Client: The target is a bacterial D,D-heptose 1,7-bisphosphate phosphatase.

Target sequence: MPNKAIFFDRDGTLNVDVHYLHDPAEFAWTEGAVEAIRWANAHGFLVIVVTNQSGIARGYYGEDSVRRLHDWMNAELAQHGAHIDAFYYCPHHPEGRVPAYTRVCGCRKPAPGMLLRAITEHDIDPAASLMIGDAARDVMAAKQAGVRGVRYVGGSLADCVREALAS

Starting minibinder: MTPKQQFQILVLPAPEAFLMIFRLLQQGKNVTFEEFKNTMLNSLEKQGYDTTKYDEKDVDEVLRKELDELKD

Predicted starting complex, target first:
Amino acid sequence: MPNKAIFFDRDGTLNVDVHYLHDPAEFAWTEGAVEAIRWANAHGFLVIVVTNQSGIARGYYGEDSVRRLHDWMNAELAQHGAHIDAFYYCPHHPEGRVPAYTRVCGCRKPAPGMLLRAITEHDIDPAASLMIGDAARDVMAAKQAGVRGVRYVGGSLADCVREALAS
Amino acid sequence: MTPKQQFQILVLPAPEAFLMIFRLLQQGKNVTFEEFKNTMLNSLEKQGYDTTKYDEKDVDEVLRKELDELKD
Repeated sequence: MPNKAIFFDRDGTLNVDVHYLHDPAEFAWTEGAVEAIRWANAHGFLVIVVTNQSGIARGYYGEDSVRRLHDWMNAELAQHGAHIDAFYYCPHHPEGRVPAYTRVCGCRKPAPGMLLRAITEHDIDPAASLMIGDAARDVMAAKQAGVRGVRYVGGSLADCVREALAS
Repeated sequence: MTPKQQFQILVLPAPEAFLMIFRLLQQGKNVTFEEFKNTMLNSLEKQGYDTTKYDEKDVDEVLRKELDELKD
């Protein structure tokens, strides 16, 4: 049976956006973010992060820094009985400074590649799933992947999730 | 929900205009804020939304953030 998922943007949705965040010392959860994840865990949703990380292409930090931050996030969530099932990030940018990551790609939102990859890898039904993000590019990436997109504009992220699913 | 937050949500109904700007940026074209703003507002108005009921400072803040994120 296919899975259902809640996809989350990271910066500005799960965590306060401090631009090019890669250090756990600068990390702060958005209001209701841990509760939103725990709620999703308890209601049969896979929780999947999809995040643009152009700082990698720009040379500000590497993929290992992003992976360490994501491991740290799950360690923090575990203390609250919650977890993220998978993380996807796009390291690319067409105007980057690191040649290996300087390109046009299919994964940098609003392109849908990260969602499409997660859908395949986790056997997800896109029609039973939703994407939550604070930017138009998040909703547009979801739309192109056949996933309902929901714009987060502030307040409790847990309320945003519950309201989106109640309608 | 504040009028600014209402406008943030309103940007979502203009997907074709947004994705057109994204493709131009991927091609290396320079897209100014005024070009982006006009494209987005014209698309919304063509769909029947009244964009003049929002404060221009809020519209500009939302759209500058959207363009900056699209370029980033």

Consultant: All structures and binding outcomes here are computed predictions, and none has been measured.

Client: The first trial is F18→W. In the binder's second helix, F18 packs against target P110, A136, R137 and M140. What happens?

Consultant: Predicted binding is sharply reduced. Tryptophan keeps A136 and M140 but loses P110 and R137, and binder I9 slips off target R151. The larger ring probably cannot settle into the same space, so F18 stays.

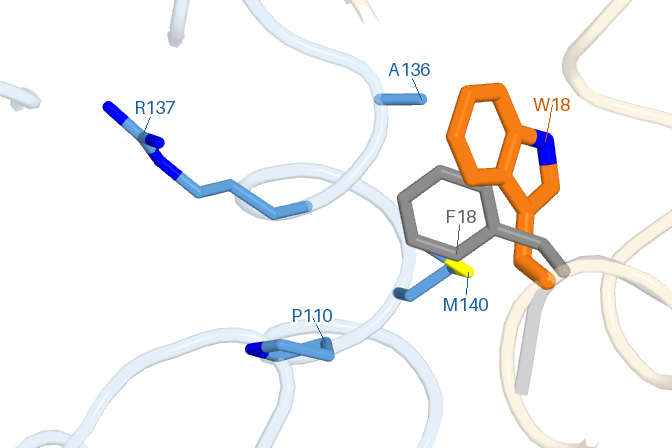
F18→W beside target P110, A136, R137 and M140, with the old side chain gray, the new one orange and target residues blue. The close-ups each come from a single predicted structure, whose polar contacts are dashed; a bond that most other predictions lack is treated as absent in the text.

Client: What about M1→Q? The binder's first residue only grazes target V153.

Consultant: Predicted affinity is essentially unchanged. Glutamine makes no lasting contact, and methionine apparently had little to lose. The starting design remains the running best.

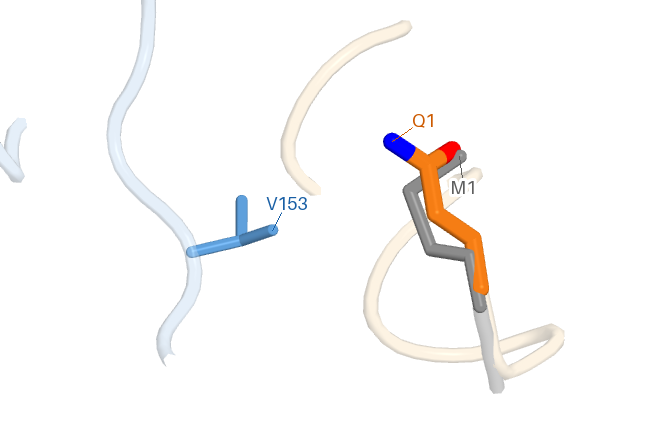
M1→Q near target V153.

Client: And E69→D, in the fourth helix? E69 has a backbone hydrogen bond with target R137 and lies near the target's acidic D17 and D134.

Consultant: This is predicted to boost binding. Aspartate keeps the hydrogen bond, packs against R137 and no longer crowds those acids. The shorter side chain probably eases repulsion between like charges. D69 enters the running best.

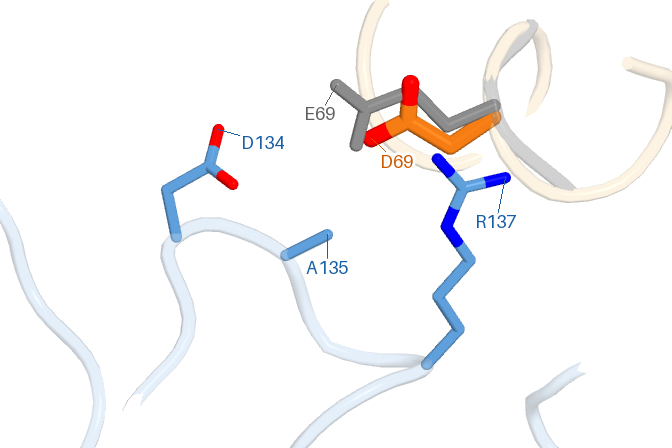
E69→D with target D134, A135 and R137.

Client: How does Q8→A fare? In the first helix, Q8 rests on target V153 and has a backbone hydrogen bond with R151.

Consultant: Predicted binding holds steady, so Q8 stays. Alanine loses V153 but keeps the bond, which suggests the side chain adds little. Binder K65 also gains a hydrogen bond to target D134's backbone, while nearing the like charge of R151.

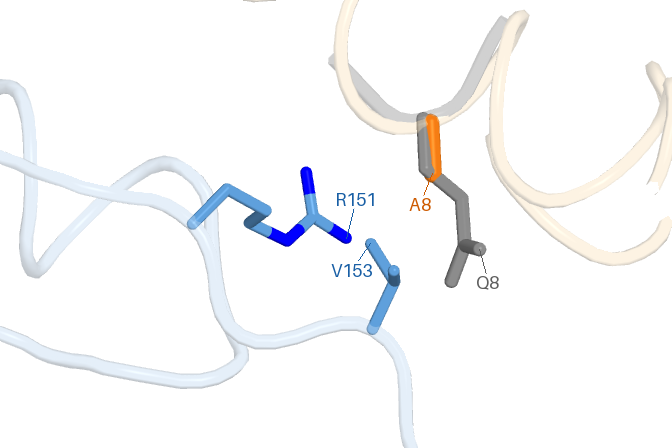
Q8→A with target R151 and V153.

Client: What does D69→Y do? D69 has that packing and backbone bond with target R137.

Consultant: It leaves predicted affinity about the same. Tyrosine keeps both, hydrogen-bonds to target D134 and packs on A135. Avoiding repulsion may matter more here than adding contacts. D69 is retained.

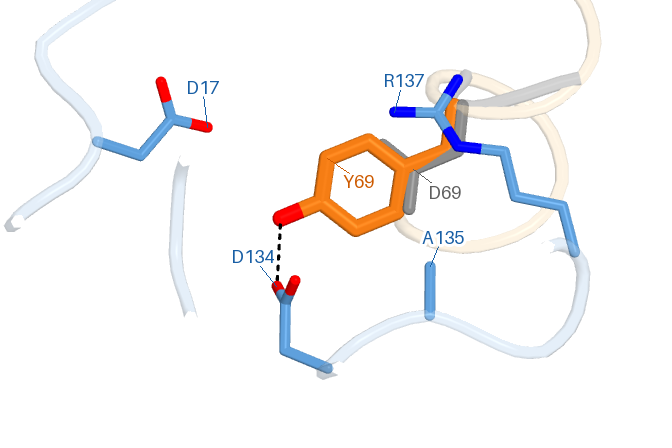
D69→Y among target D17, D134, A135 and R137.

Client: Suppose F18→W is made with D69 present. F18 still touches target P110, A136, R137 and M140.

Consultant: Predicted affinity falls steeply, and the mutation is dropped. Tryptophan again holds only A136 and M140, and this time binder L19 loses target P110. The bulky ring seems to disturb nearby packing as well.

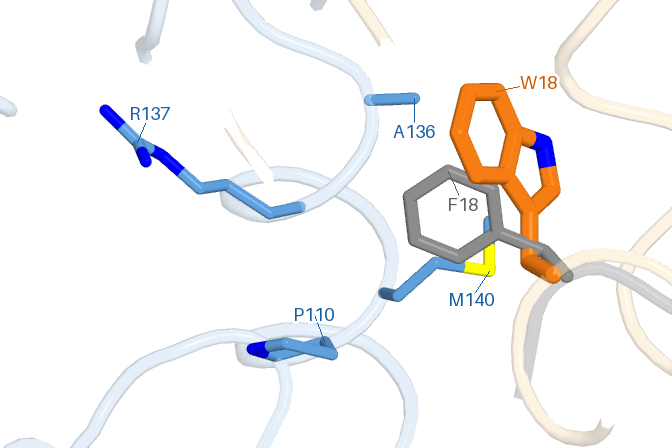
F18→W with target P110, A136, R137 and M140.

Client: Next is E66→L, in the fourth helix. E66 forms a salt bridge with target R151, packs on A136 and hydrogen-bonds to its backbone.

Consultant: That is expected to hurt badly. The complex cannot be modelled with confidence, so there are no new contacts to interpret. Leucine can form neither polar interaction, a plausible cause. E66 stays.

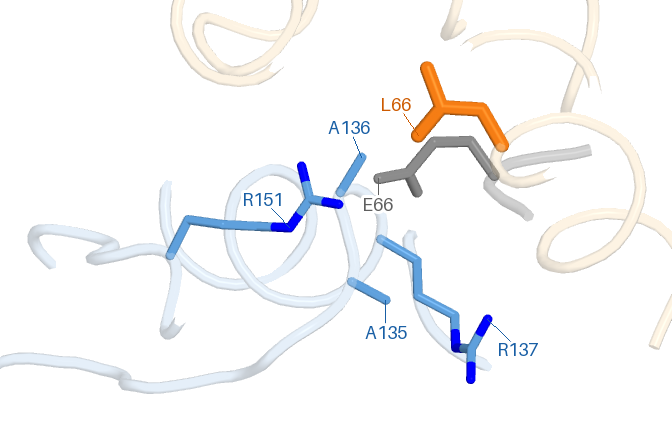
E66→L near target A135, A136, R137 and R151.

Client: And E66→D, starting from those same contacts with target A136 and R151?

Consultant: Predicted binding is improved, and D66 is carried forward. Aspartate keeps the R151 salt bridge but gives up A136. Binder Q8 now packs on R151 in place of I9, and binder D72 stops packing on target Y20. The shorter acid may position the charge better, though the contacts alone don't explain the gain.

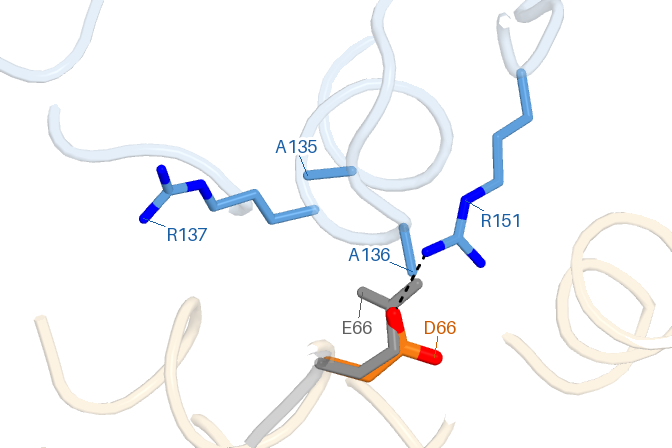
E66→D with target A135, A136, R137 and R151.

Client: What about Q5→K, in the first helix? Q5 packs on target V153 and hydrogen-bonds to its backbone.

Consultant: There is no real shift in predicted affinity. Lysine keeps the packing without the hydrogen bond, so that bond looks dispensable. The running best keeps Q5.

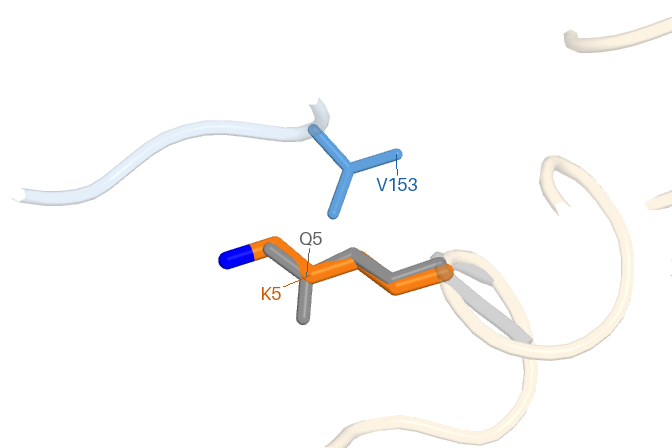
Q5→K beside target V153.

Client: Then Q8→E? Q8 now packs on target R151 and V153, alongside its backbone bond with R151.

Consultant: Predicted binding is unchanged, and Q8 remains. Glutamate keeps those contacts and adds a salt bridge to R151. With binder D66 already paired to that arginine, another acid may offer little.

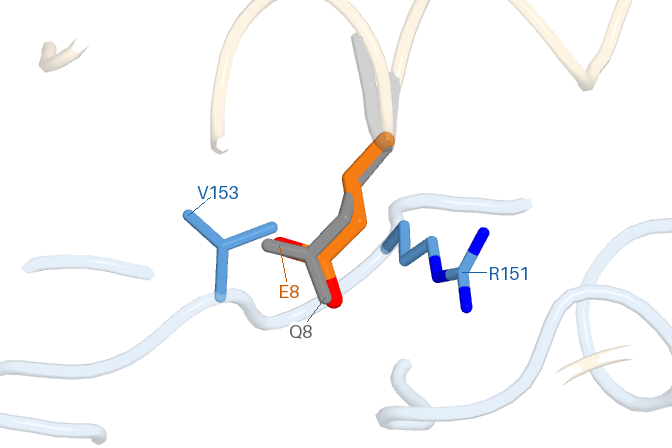
Q8→E with target R151 and V153.

Client: How about D66→Q? D66 holds the salt bridge to target R151.

Consultant: Predicted affinity is much lower, so D66 stays. Glutamine packs on target A136 and bonds to its backbone, as glutamate did, but has no charge for R151. Binder Q8 also stops packing on R151, and K65 loses its bridge to target D134. The A136 contacts apparently cannot substitute for the negative charge.

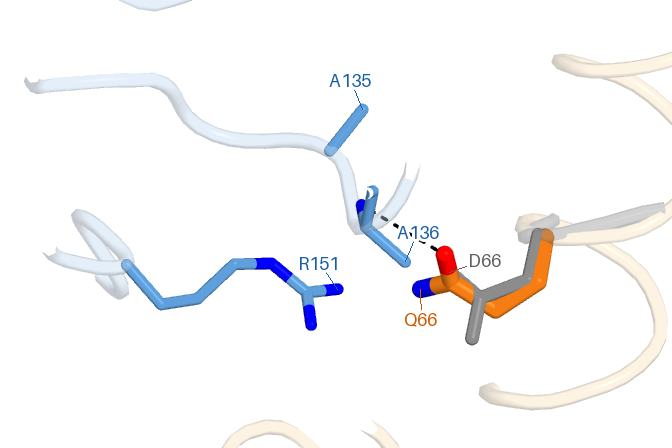
D66→Q with target A135, A136 and R151.

Client: What comes of F18→V, where the ring spans target P110, A136, R137 and M140?

Consultant: It is predicted to diminish binding and is not kept. Valine reaches only M140, although binder D69 picks up target A135. It is hydrophobic but probably too short to cover this patch.

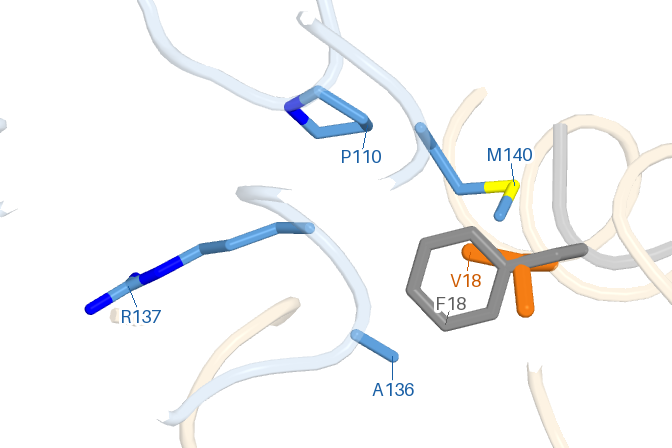
F18→V with target P110, A136, R137 and M140.

Client: And D66→F, at the residue paired with target R151?

Consultant: Predicted binding is greatly reduced, and no reliable bound arrangement emerges. Like leucine and glutamine, phenylalanine lacks the charge that seems necessary here. D66 is retained.

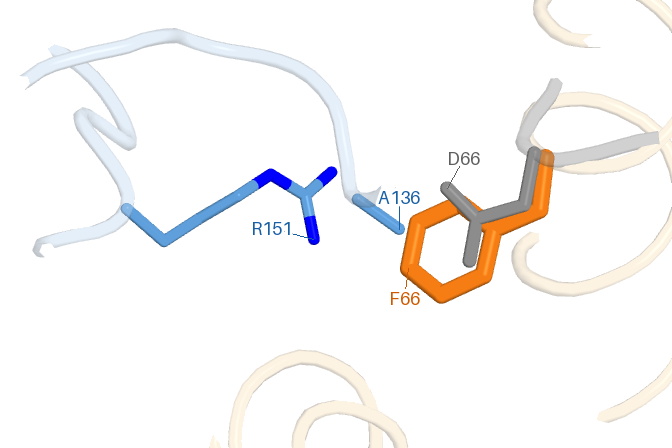
D66→F near target A136 and R151.

Client: What about P13→K? P13 is in the binder's first helix and has no stable contact with the target.

Consultant: Predicted affinity rises, and K13 joins the running best. Lysine has no stable target contact either, so the contacts don't explain it. Proline lacks the backbone NH used in helical hydrogen bonding, and replacing it may steady the helix near binder L12, which packs on target A136, V139 and R151.

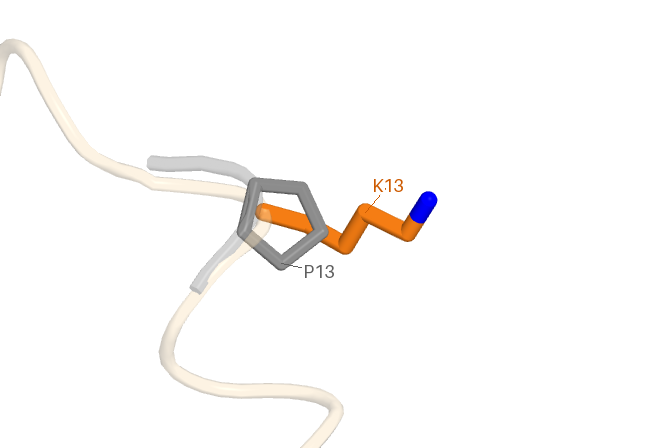
P13→K, with no target residue close enough to be drawn.

Client: How does F18→K do? F18 still lies against target P110, A136, R137 and M140.

Consultant: It is expected to hurt, so F18 stays. Lysine keeps only A136 and M140. Binder P15 loses target M140 and K143, and F22 loses A111, while binder L19 gains M140 and D72 gains a backbone bond with target S54. A flexible, charged chain probably cannot match the flat ring's packing.

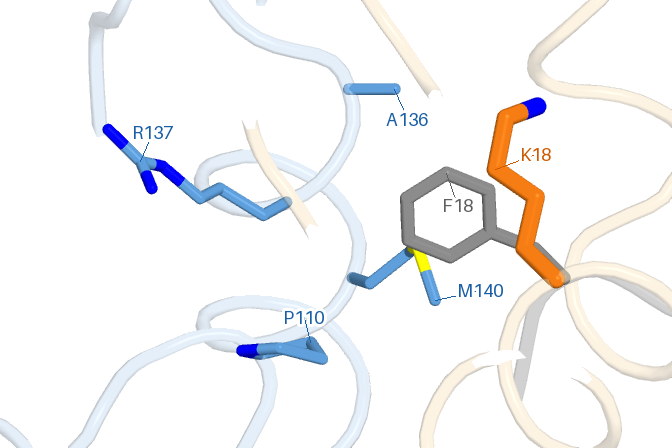
F18→K with target P110, A136, R137 and M140.

Client: And P15→E, in the second helix, where proline packs on target M140 and K143?

Consultant: Predicted affinity stays level, and P15 is kept. Glutamate preserves the packing and adds a salt bridge to K143. The cost of drawing those charges out of water may offset their attraction.

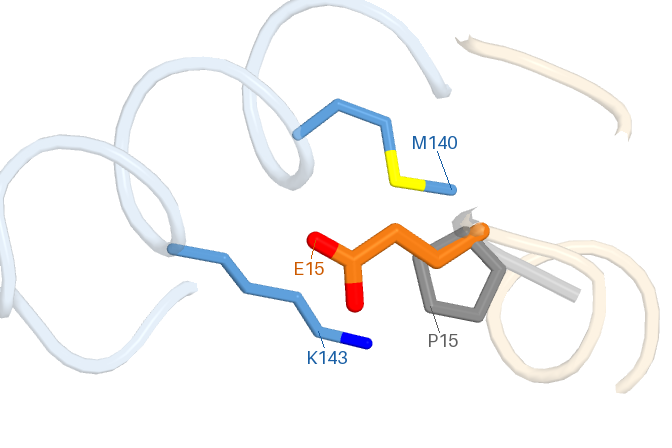
P15→E beside target M140 and K143.

Client: What does D69→S do to the position that packs on target R137 and bonds with it through the backbone?

Consultant: Predicted binding is about the same, so D69 remains. Serine keeps both contacts, and binder D66 gains a hydrogen bond to target A136's backbone. Since serine and tyrosine both match aspartate, the earlier gain likely came from removing glutamate's poorly placed charge.

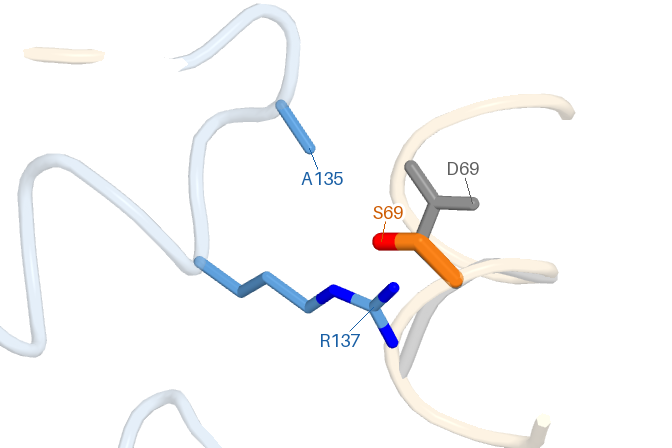
D69→S with target A135 and R137.

Client: What about Q26→I? In the second helix, Q26 packs on target V104.

Consultant: It is expected neither to help nor to hurt. Isoleucine also packs on V104, and a more hydrophobic side chain seems to add nothing against this loop. Q26 stays.

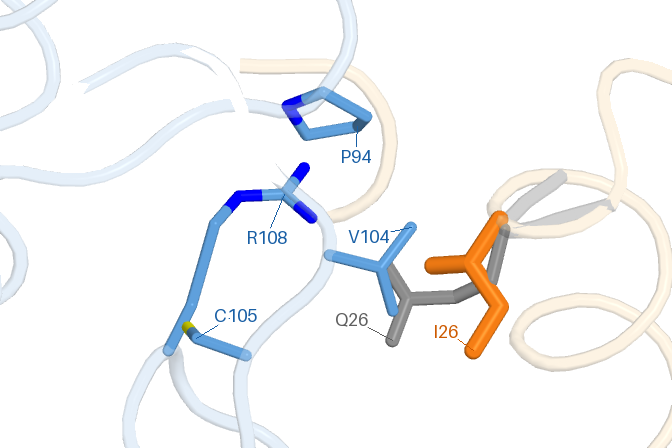
Q26→I near target P94, V104, C105 and R108.

Client: And K65→V, in the fourth helix? K65 forms a salt bridge with target D134.

Consultant: Predicted affinity barely moves, and the running best keeps K65. Valine has no persistent target contact, so this salt bridge appears to contribute little.

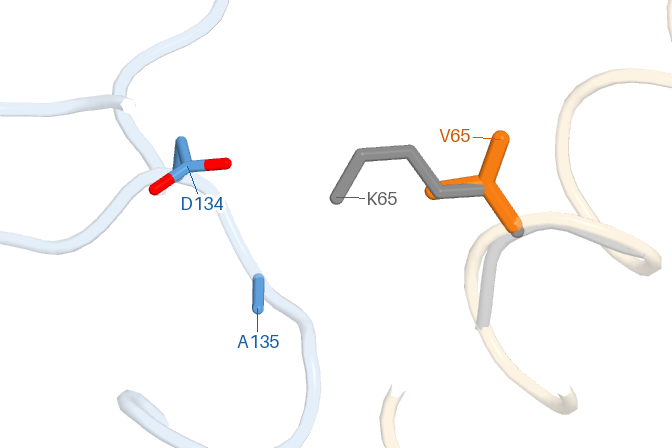
K65→V near target D134 and A135.

Client: Which design is best overall?

Consultant: The one carrying E69→D, E66→D and P13→K. Its predicted binding is far better than the starting design's, and its interface is modelled with confidence.

Final sequence: MTPKQQFQILVLKAPEAFLMIFRLLQQGKNVTFEEFKNTMLNSLEKQGYDTTKYDEKDVDEVLRKDLDDLKD

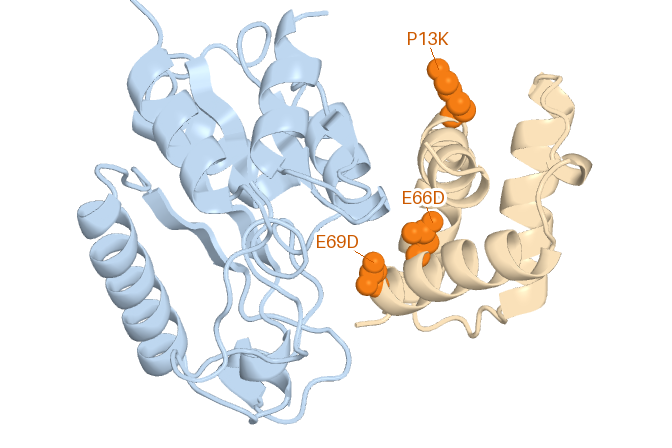
The whole final complex, with the target pale blue, the binder pale orange and side chains that differ from the start shown as orange spheres.

Client: What does this target want from a binder?

Consultant: The predictions favor two anchors. One is phenylalanine at binder position 18, spanning target P110, A136, R137 and M140. Valine and lysine fall short there, and tryptophan does much worse. The other is an acid at position 66 facing target R151, preferably aspartate. Every uncharged replacement tried there carries a large predicted penalty.

At binder position 69, the predictions favor aspartate, serine or tyrosine over a glutamate that approaches target D17 and D134. At position 13 they favor lysine over proline, possibly for the sake of the binder's own helix.

Binder L12, L19, F22 and L70 supply further hydrophobic packing, and D72 makes polar contacts with target Y20, S54 and R58, but these positions are untested. Positions 1, 5, 8, 15, 26 and 65 tolerate the mutations tried, and extra salt bridges from 8 or 15 bring no predicted gain. Above all, the predictions favor keeping the ring at 18 and the negative charge at 66, while keeping glutamate away from the target's acidic patch.